The surface this binder covers is a mostly helical patch on a DsbA family protein from an unclassified Streptomyces. Isoleucine, leucine and phenylalanine side chains lie among acidic residues, with a loop bearing a lysine and a histidine to one side. All structures and binding effects described here come from computation, and none has been measured in a laboratory.

Target sequence: MNDSSSARPAAVLDVWCELECADCRTALDDLRALRARYGDRLELRLRHFPLEKHKHAFAAAQAAEEATEQGQAWPYIEAVLGRVEDLSRKGEPFLIEAARELGLDAEEFDTALIDGRHILIVDADQAEGKAIGVTGTPTFVIGGELLDGSKSQEGLRERIEEIADRLLAEQEA

Starting minibinder, 65 residues: DLRRVLRVARMSYERSQPLGSPAVDRAYEDFLRRFDRAEDVFEARRAHRDFLRTVQREALLAAAR

Structure prediction before any mutation:
């Protein structure tokens, strides 16, 4: 869930990802560095792109949306990606366990998976990702530029910083 | 497992009954046919997810009235 009540201009980084993706785990260090460098001036927005080859990716996307509703999206994303092998092995029980370990309302996570309340949001993200040319995860979009990190992430943080710096300078001018 | 998928789908269907939607009823019948033919748990989960898509779309339509 995006915070539309921000008091100052934000550059937006859309992060097209899914939680059963090891390449998305690799990106976490860069995302932490970007959050540390820009703070609230750069909004990191989770965009769901579950890959069909990963059997728990869609359920994990729904769980990430529930974590967003509970105000803890990025801690949840980091917790699940840090244990991708546990997700692959255990499936939905692991998604609920991770929520409980973070002190989130784990019963609501289970209910959300049962009633499917986040399915249409995940579908809409996936359709939009396909329409703009996302073909793998992670893919970063900032300032209208699509940066595909699914093959190599070398230099991508630096490029994101270049674009973010430009966007923030333009907004202040 | 397959038993859990069926149990959860029945719960989802029962919880959707206040909508009074023939589309949900038809989608549940389609789920049951796909579940019966499913070769593995992932096919069954996909069938359940498709049913839930119908439930959620019908809930949005009802709320928009």
């Amino acid at each position: 869930m995006n915070d539309s009540s921000s008091a100052r201009p934000a550059a937006v980084l859309d992060v097209w990802c899914e939680l059963e993706c090891a390449d998305c785990r690799t990106a976490l260090d860069d995302l932490r560095a970007l959050r540390a460098r820009y703070g609230d001036r750069l909004e990191l927005r989770l965009r769901h792109f579950p890959l069909e080859k990963h059997k728990h990716a869609f359920a994990a996307a729904q769980a990430a949306e529930e974590a967003t509703e509970q105000g803890q999206a990025w801690p949840y994303i980091e917790a699940v990606l840090g244990r991708v092998e546990d997700l692959s092995r255990k499936g939905e029980p692991f998604l609920i366990e991770a929520a409980r370990e973070l002190g989130l309302d784990a019963e609501e996570f289970d209910t959300a998976l049962i009633d499917g309340r986040h399915i249409l949001i995940v579908d809409a993200d996936q359709a939009e990702g396909k329409a703009i040319g996302v073909t793998g995860t992670p893919t970063f979009v900032i300032g209208g530029e699509l940066l595909d990190g699914s093959k190599s992430q070398e230099g991508l943080r630096e490029r994101i910083e270049e674009i973010a710096d430009r966007l923030l300078a333009e907004q202040e001018a | 497992d397959l038993r859990r998928v069926l149990r959860v789908a029945r719960m989802s269907y029962e919880r959707s009954q206040p909508l009074g939607s023939p589309a949900v009823d038809r989608a549940y019948e389609d789920f049951l046919r796909r579940f019966d033919r499913a070769e593995d748990v992932f096919e069954a989960r996909r069938a359940h997810r498709d049913f839930l898509r119908t439930v959620q779309r019908e809930a949005l339509l009802a709320a928009a009235r």

The binder's first helix reaches target E92, D110 and I114, while its third runs from target K55 past F58 and I119 to L120 and D123. Each variant is made from the working design, the best so far, and compared with it. Target residues are always labelled as such; all others are the binder's.

The first variant combines F42Q and L52I, both in the third helix. F42 rests against target K55, and L52 against target D115, G116 and I119. The pair is predicted to impair binding severely, and the binder cannot be placed reliably. Glutamine gives up an aromatic face and isoleucine branches closer to the backbone, so either could spoil the fit.

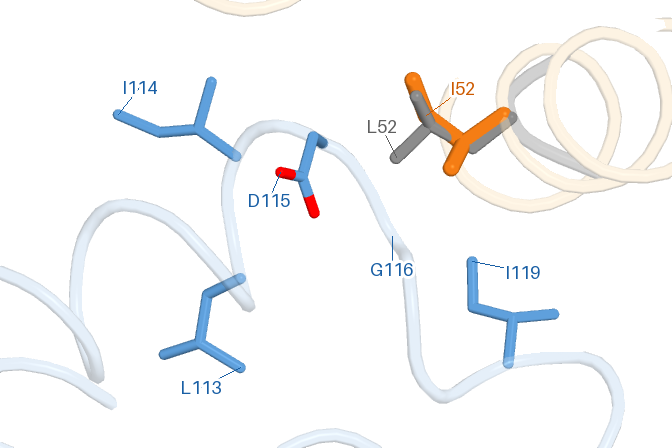
L52I overlaid on the earlier pose near target D115, G116 and I119, with the old side chain gray, the new one orange and target residues blue. Dashes in these pictures mark polar contacts in a single prediction; the discussion ignores those that don't recur across predictions.

L52I appears again, now with R57D, which replaces an arginine lying against target L120. Binding is predicted to be far weaker, with no dependable pose. Aspartate would bring negative charge near target D123, a plausible source of repulsion, though L52I may also contribute.

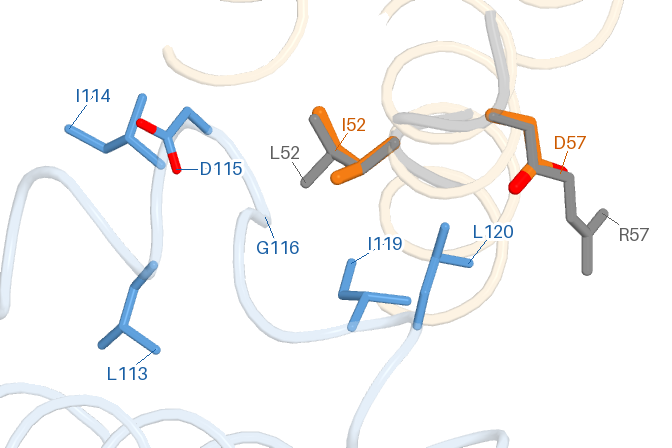
L52I and R57D overlaid on the earlier pose near target D115, I119 and L120.

Next come M11Y and R53K. M11, in the first helix, has no lasting target contact, whereas R53 lies along target I119 and forms a salt bridge with target D123. A large loss of binding is predicted, and the binder's position becomes uncertain. Lysine keeps the charge, so the cause may be its different shape or the bulk of the tyrosine.

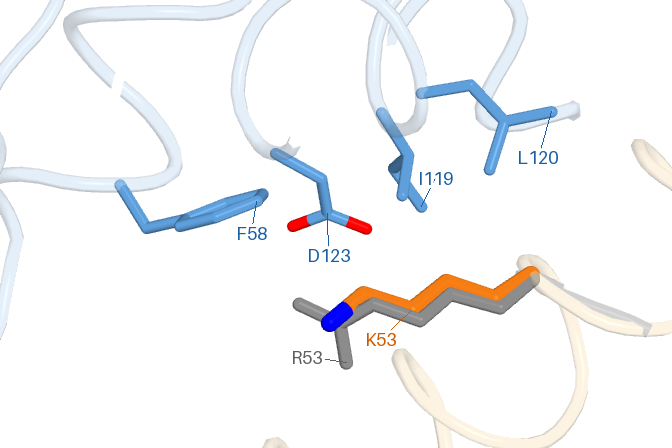
R53K overlaid on the earlier pose near target I119 and D123.

R4N and L52H alter both contacting helices. R4 forms salt bridges with target E92 and D110, and L52 covers target D115, G116 and I119. These substitutions are predicted to impair binding greatly, leaving no trustworthy pose. Short, neutral asparagine cannot make salt bridges, and a polar ring may be a poor replacement for leucine.

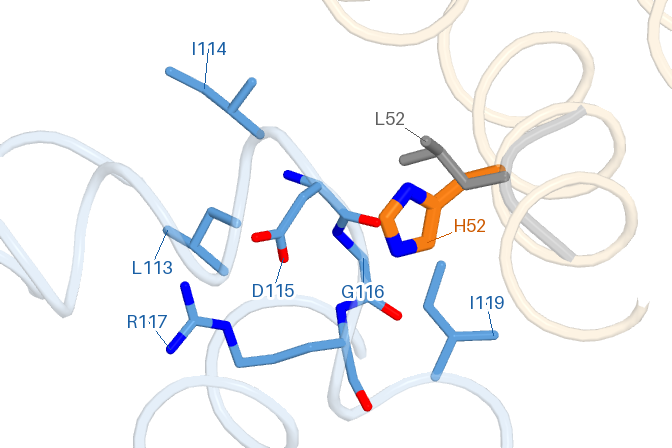
L52H overlaid on the earlier pose near target D115, G116 and I119.

Another variant pairs F42Y with R45M in the third helix. F42 leans on target K55, and R45 only grazes target H56. Together they are predicted to improve binding greatly, and this becomes the working design. Y42 keeps the lysine contact, M45 brushes target E92, L113 and I114, and Q56 gains a hydrogen bond to the backbone of target G116. Methionine may suit the nonpolar neighbours better than arginine does, but neither substitution is tested alone.

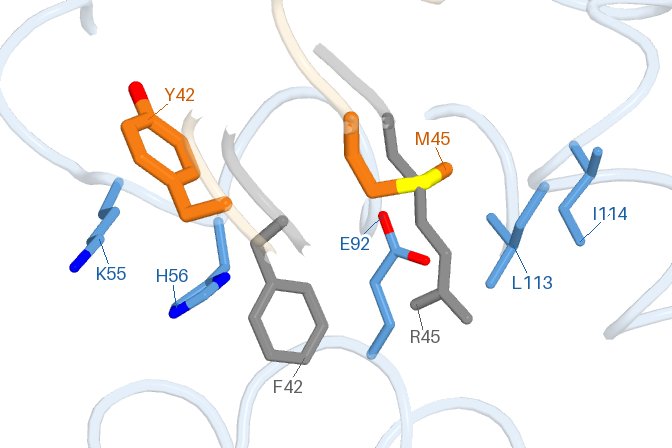
F42Y and R45M, with the old binder overlaid on the new pose, near target K55, H56, E92, L113 and I114.

L52A and R53E change adjacent residues. In the working design, L52 touches target D115, while R53 contacts target I119 and pairs with target D123. The prediction is a steep drop in binding, without a credible pose. Alanine probably leaves a gap, and glutamate would face an aspartate with like charge.

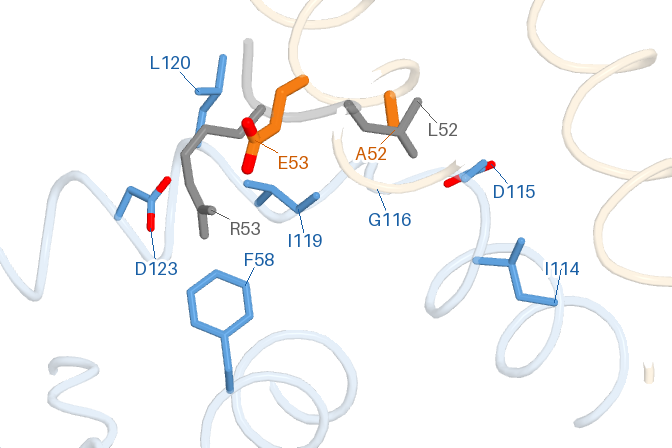
L52A and R53E near target D115, I119 and D123.

Y28M, in the second helix, and V41D, in the third, replace residues with no steady hold on the target. This variant is predicted to improve binding, so both substitutions join the working design. Neither new residue makes a steady contact, although M45 now settles against target I114. The effect may be indirect, through the binder's own shape or charge; the contacts do not show how.

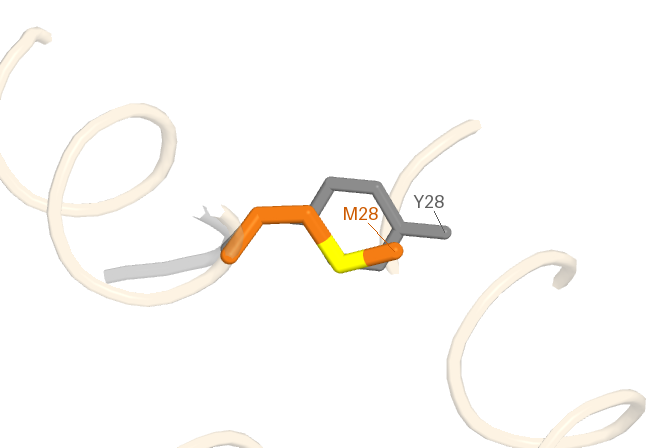
Y28M, with no target residue close enough to be drawn.

R53K and R57H address two arginines that now both form salt bridges with target D123. The combination is predicted to impair binding, though not drastically. K53 preserves its bridge and its contact with target I119, but H57 loses its bridge and just brushes target L120. The shorter, mostly neutral histidine is therefore the likelier cause.

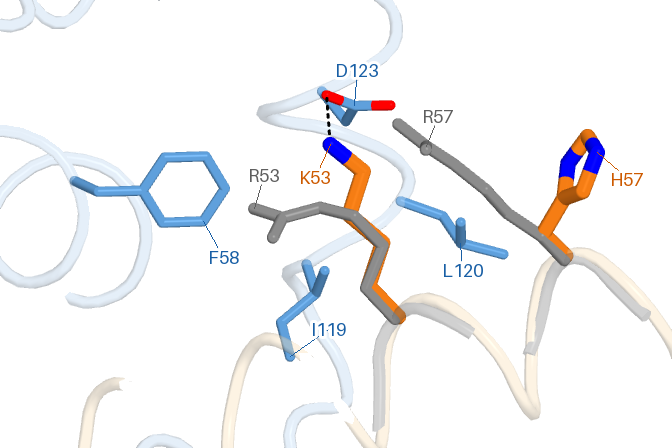
R53K and R57H near target I119, L120 and D123.

V8T changes a first-helix valine that touches target I114, and R53L changes the arginine spanning target I119 and D123. Predicted binding falls sharply. Both new side chains still touch the same partners, but the salt bridge at 53 is gone, as is a hydrogen bond from R4 to target T111. Filling the space at 53 may not be enough without the charge, and threonine adds polarity beside an isoleucine.

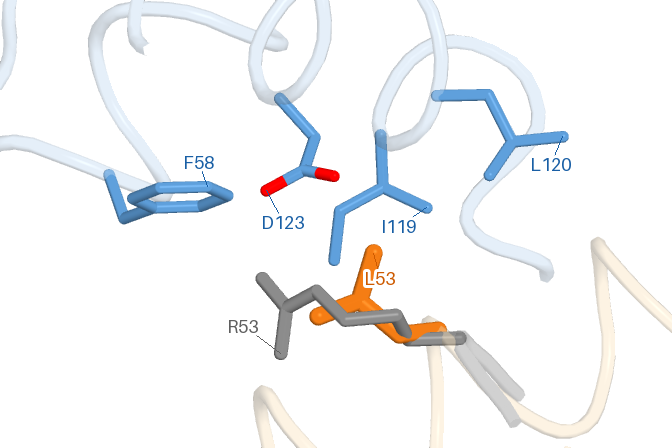
R53L near target I119 and D123.

H48F and L60I sit along the third helix, where H48 hydrogen-bonds to the backbone of target I114 and L60 meets target L120. They are predicted to impair binding heavily, and no reliable arrangement emerges. Phenylalanine's side chain cannot form that bond, and isoleucine may fit differently from leucine.

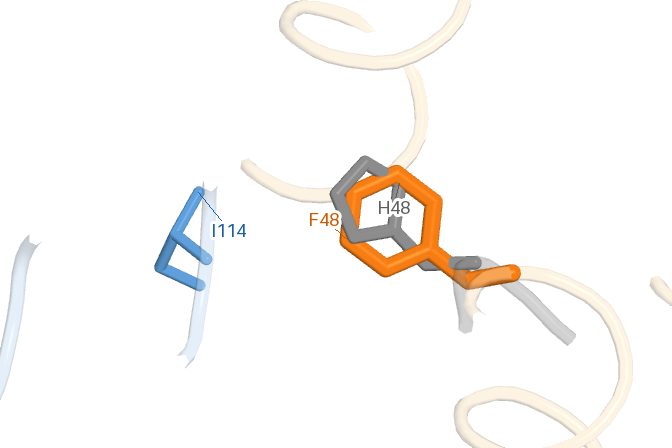
H48F near target I114.

Asparagine enters twice in M45N and R57N. M45 lies against target E92 and I114, and R57 pairs with target D123. Much poorer binding is predicted. N45 only skims target E92, and N57 only skims target L120. Asparagine seems too short at both sites, with neither methionine's nonpolar surface nor arginine's charge.

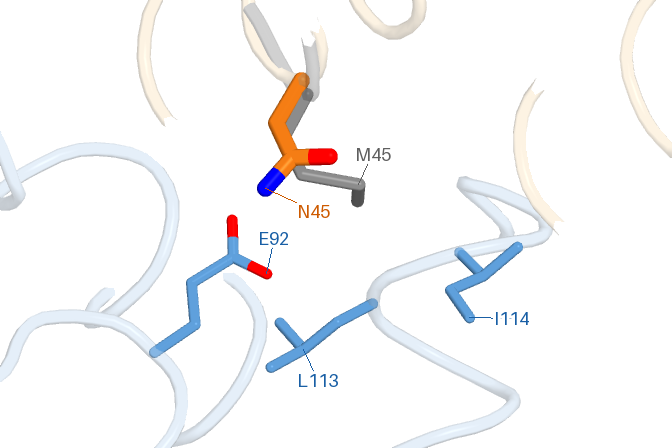
M45N near target E92, L113 and I114.

Q56M is then combined with R57H. Q56 hydrogen-bonds to the backbone of target G116 and touches target L120, while R57 bridges to target D123. The result is a large predicted impairment of binding. M56 keeps the leucine contact but loses the hydrogen bond, H57 has no steady partner, and L60 loses its hold on target L120. The loss exceeds that of the earlier R57H variant, suggesting that the glutamine's amide matters.

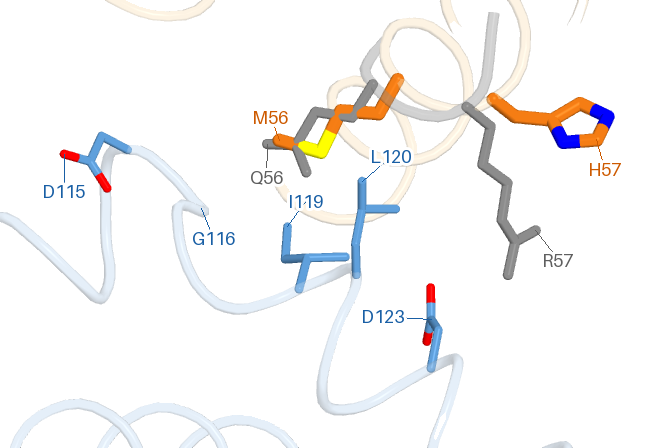
Q56M and R57H near target G116, L120 and D123.

M45P and R57F replace the methionine against target E92 and I114 and the arginine paired with target D123. This variant is predicted to bind far less well. P45 makes no lasting contact, and F57 merely grazes target L120. Q56 gains a hydrogen bond to the backbone of target D115, but R4 loses target T111 and I114, and H48 loses its backbone bond. Proline may distort the helix, which could explain such scattered changes.

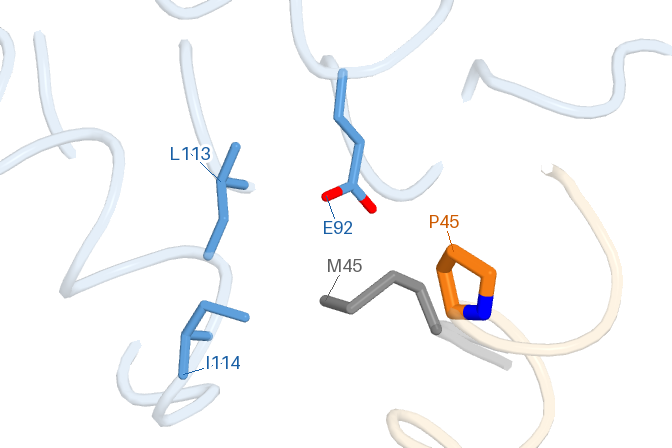
M45P near target E92, L113 and I114.

M45E revisits the methionine beside target E92 and I114, this time with R49F, whose arginine lies across target F58 and I119. Binding is predicted to suffer badly. F49 keeps those contacts and adds target L113, but E45 sits close to the like charge of target E92. R4's hydrogen bond to target T111 and R57's salt bridge also disappear. Repulsion is a likely cause, and it obscures whether phenylalanine suits position 49.

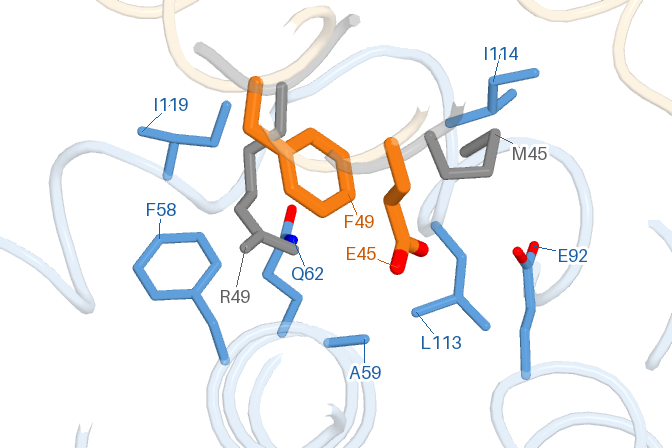
M45E and R49F near target F58, E92, L113 and I119.

V8S shrinks the valine touching target I114, while R53W puts a large ring in place of the arginine at target I119 and D123. The two are predicted to impair binding markedly. S8 hardly reaches the isoleucine. W53 touches target I119, L120 and D123 and hydrogen-bonds to the aspartate, yet both salt bridges there are gone, along with hydrogen bonds from R4 and H48. Broader contact apparently does not make up for these losses.

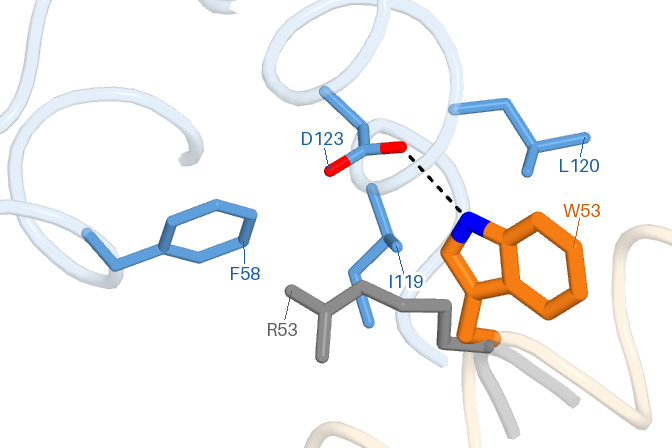
R53W near target I119, L120 and D123.

S12A and D36E lie in the first and second helices. S12 initially hydrogen-bonded to the backbone of target I114, but in the working design neither residue has a steady contact. Binding is predicted to stay about the same, and the substitutions are not kept. Neither new residue engages the target, though R4 gains some packing against target T111. These modest changes probably lie outside the contacts that matter.

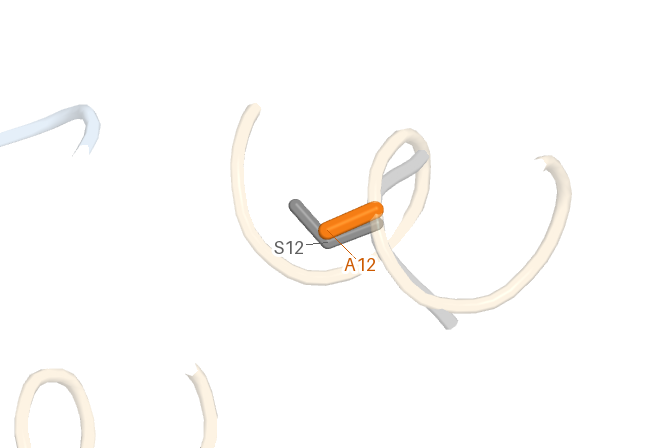
S12A, with no target residue close enough to be drawn.

L52Y and Q56V replace the leucine against target D115 and the glutamine that engages target G116 and L120. They are predicted to impair binding severely, and the pose is left unresolved. Tyrosine may be too bulky for the site, and valine cannot supply the side-chain hydrogen bond.

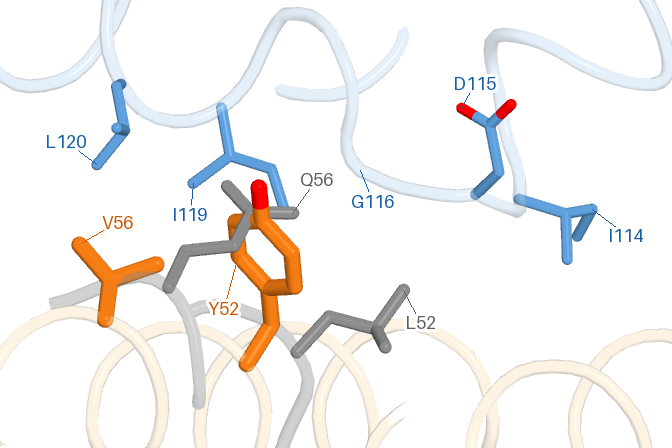
L52Y and Q56V near target D115, G116 and L120.

The best design overall carries Y28M, V41D, F42Y and R45M. It is predicted to bind far better than the starting design, and its interface is modelled with confidence.

Final sequence: DLRRVLRVARMSYERSQPLGSPAVDRAMEDFLRRFDRAEDDYEAMRAHRDFLRTVQREALLAAAR

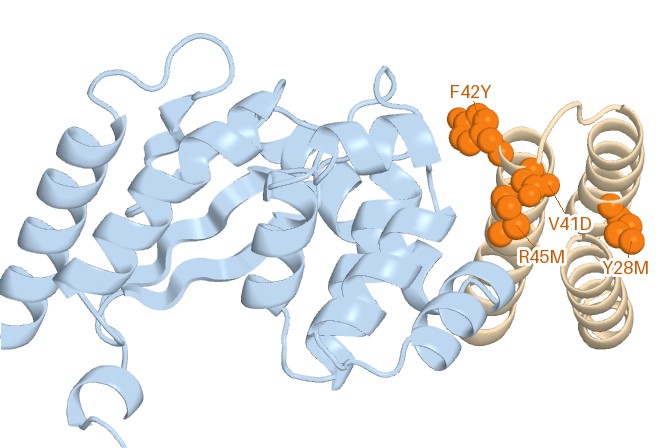
The final complex, with the target pale blue, the binder pale orange and the side chains that differ from the start as orange spheres.

For this target, the predictions favor nonpolar contact around its I114, I119 and L120, flanked by positive charges that meet its aspartates. On the binder, that means V8 and M45 against target I114, the long side chain of R49 across target F58 and I119, and L60 against target L120. Y42 offers an aromatic ring to target K55 and H56. R4 pairs with target D110, and R53 and R57 with target D123, although lysine can keep the bridge at 53. H48 and Q56 supply hydrogen bonds to the target backbone at I114 and G116. Leucine is favored at 52, beside target D115, since every variant replacing it loses a reliable pose. M28 and D41 are retained without a direct explanation.

The predictions argue against acidic residues facing target E92 or D123, proline or a short polar residue at 45, polar residues at 8, and trading salt bridges or backbone hydrogen bonds for nonpolar bulk. Because the substitutions come in pairs, each preference at a single position remains an inference.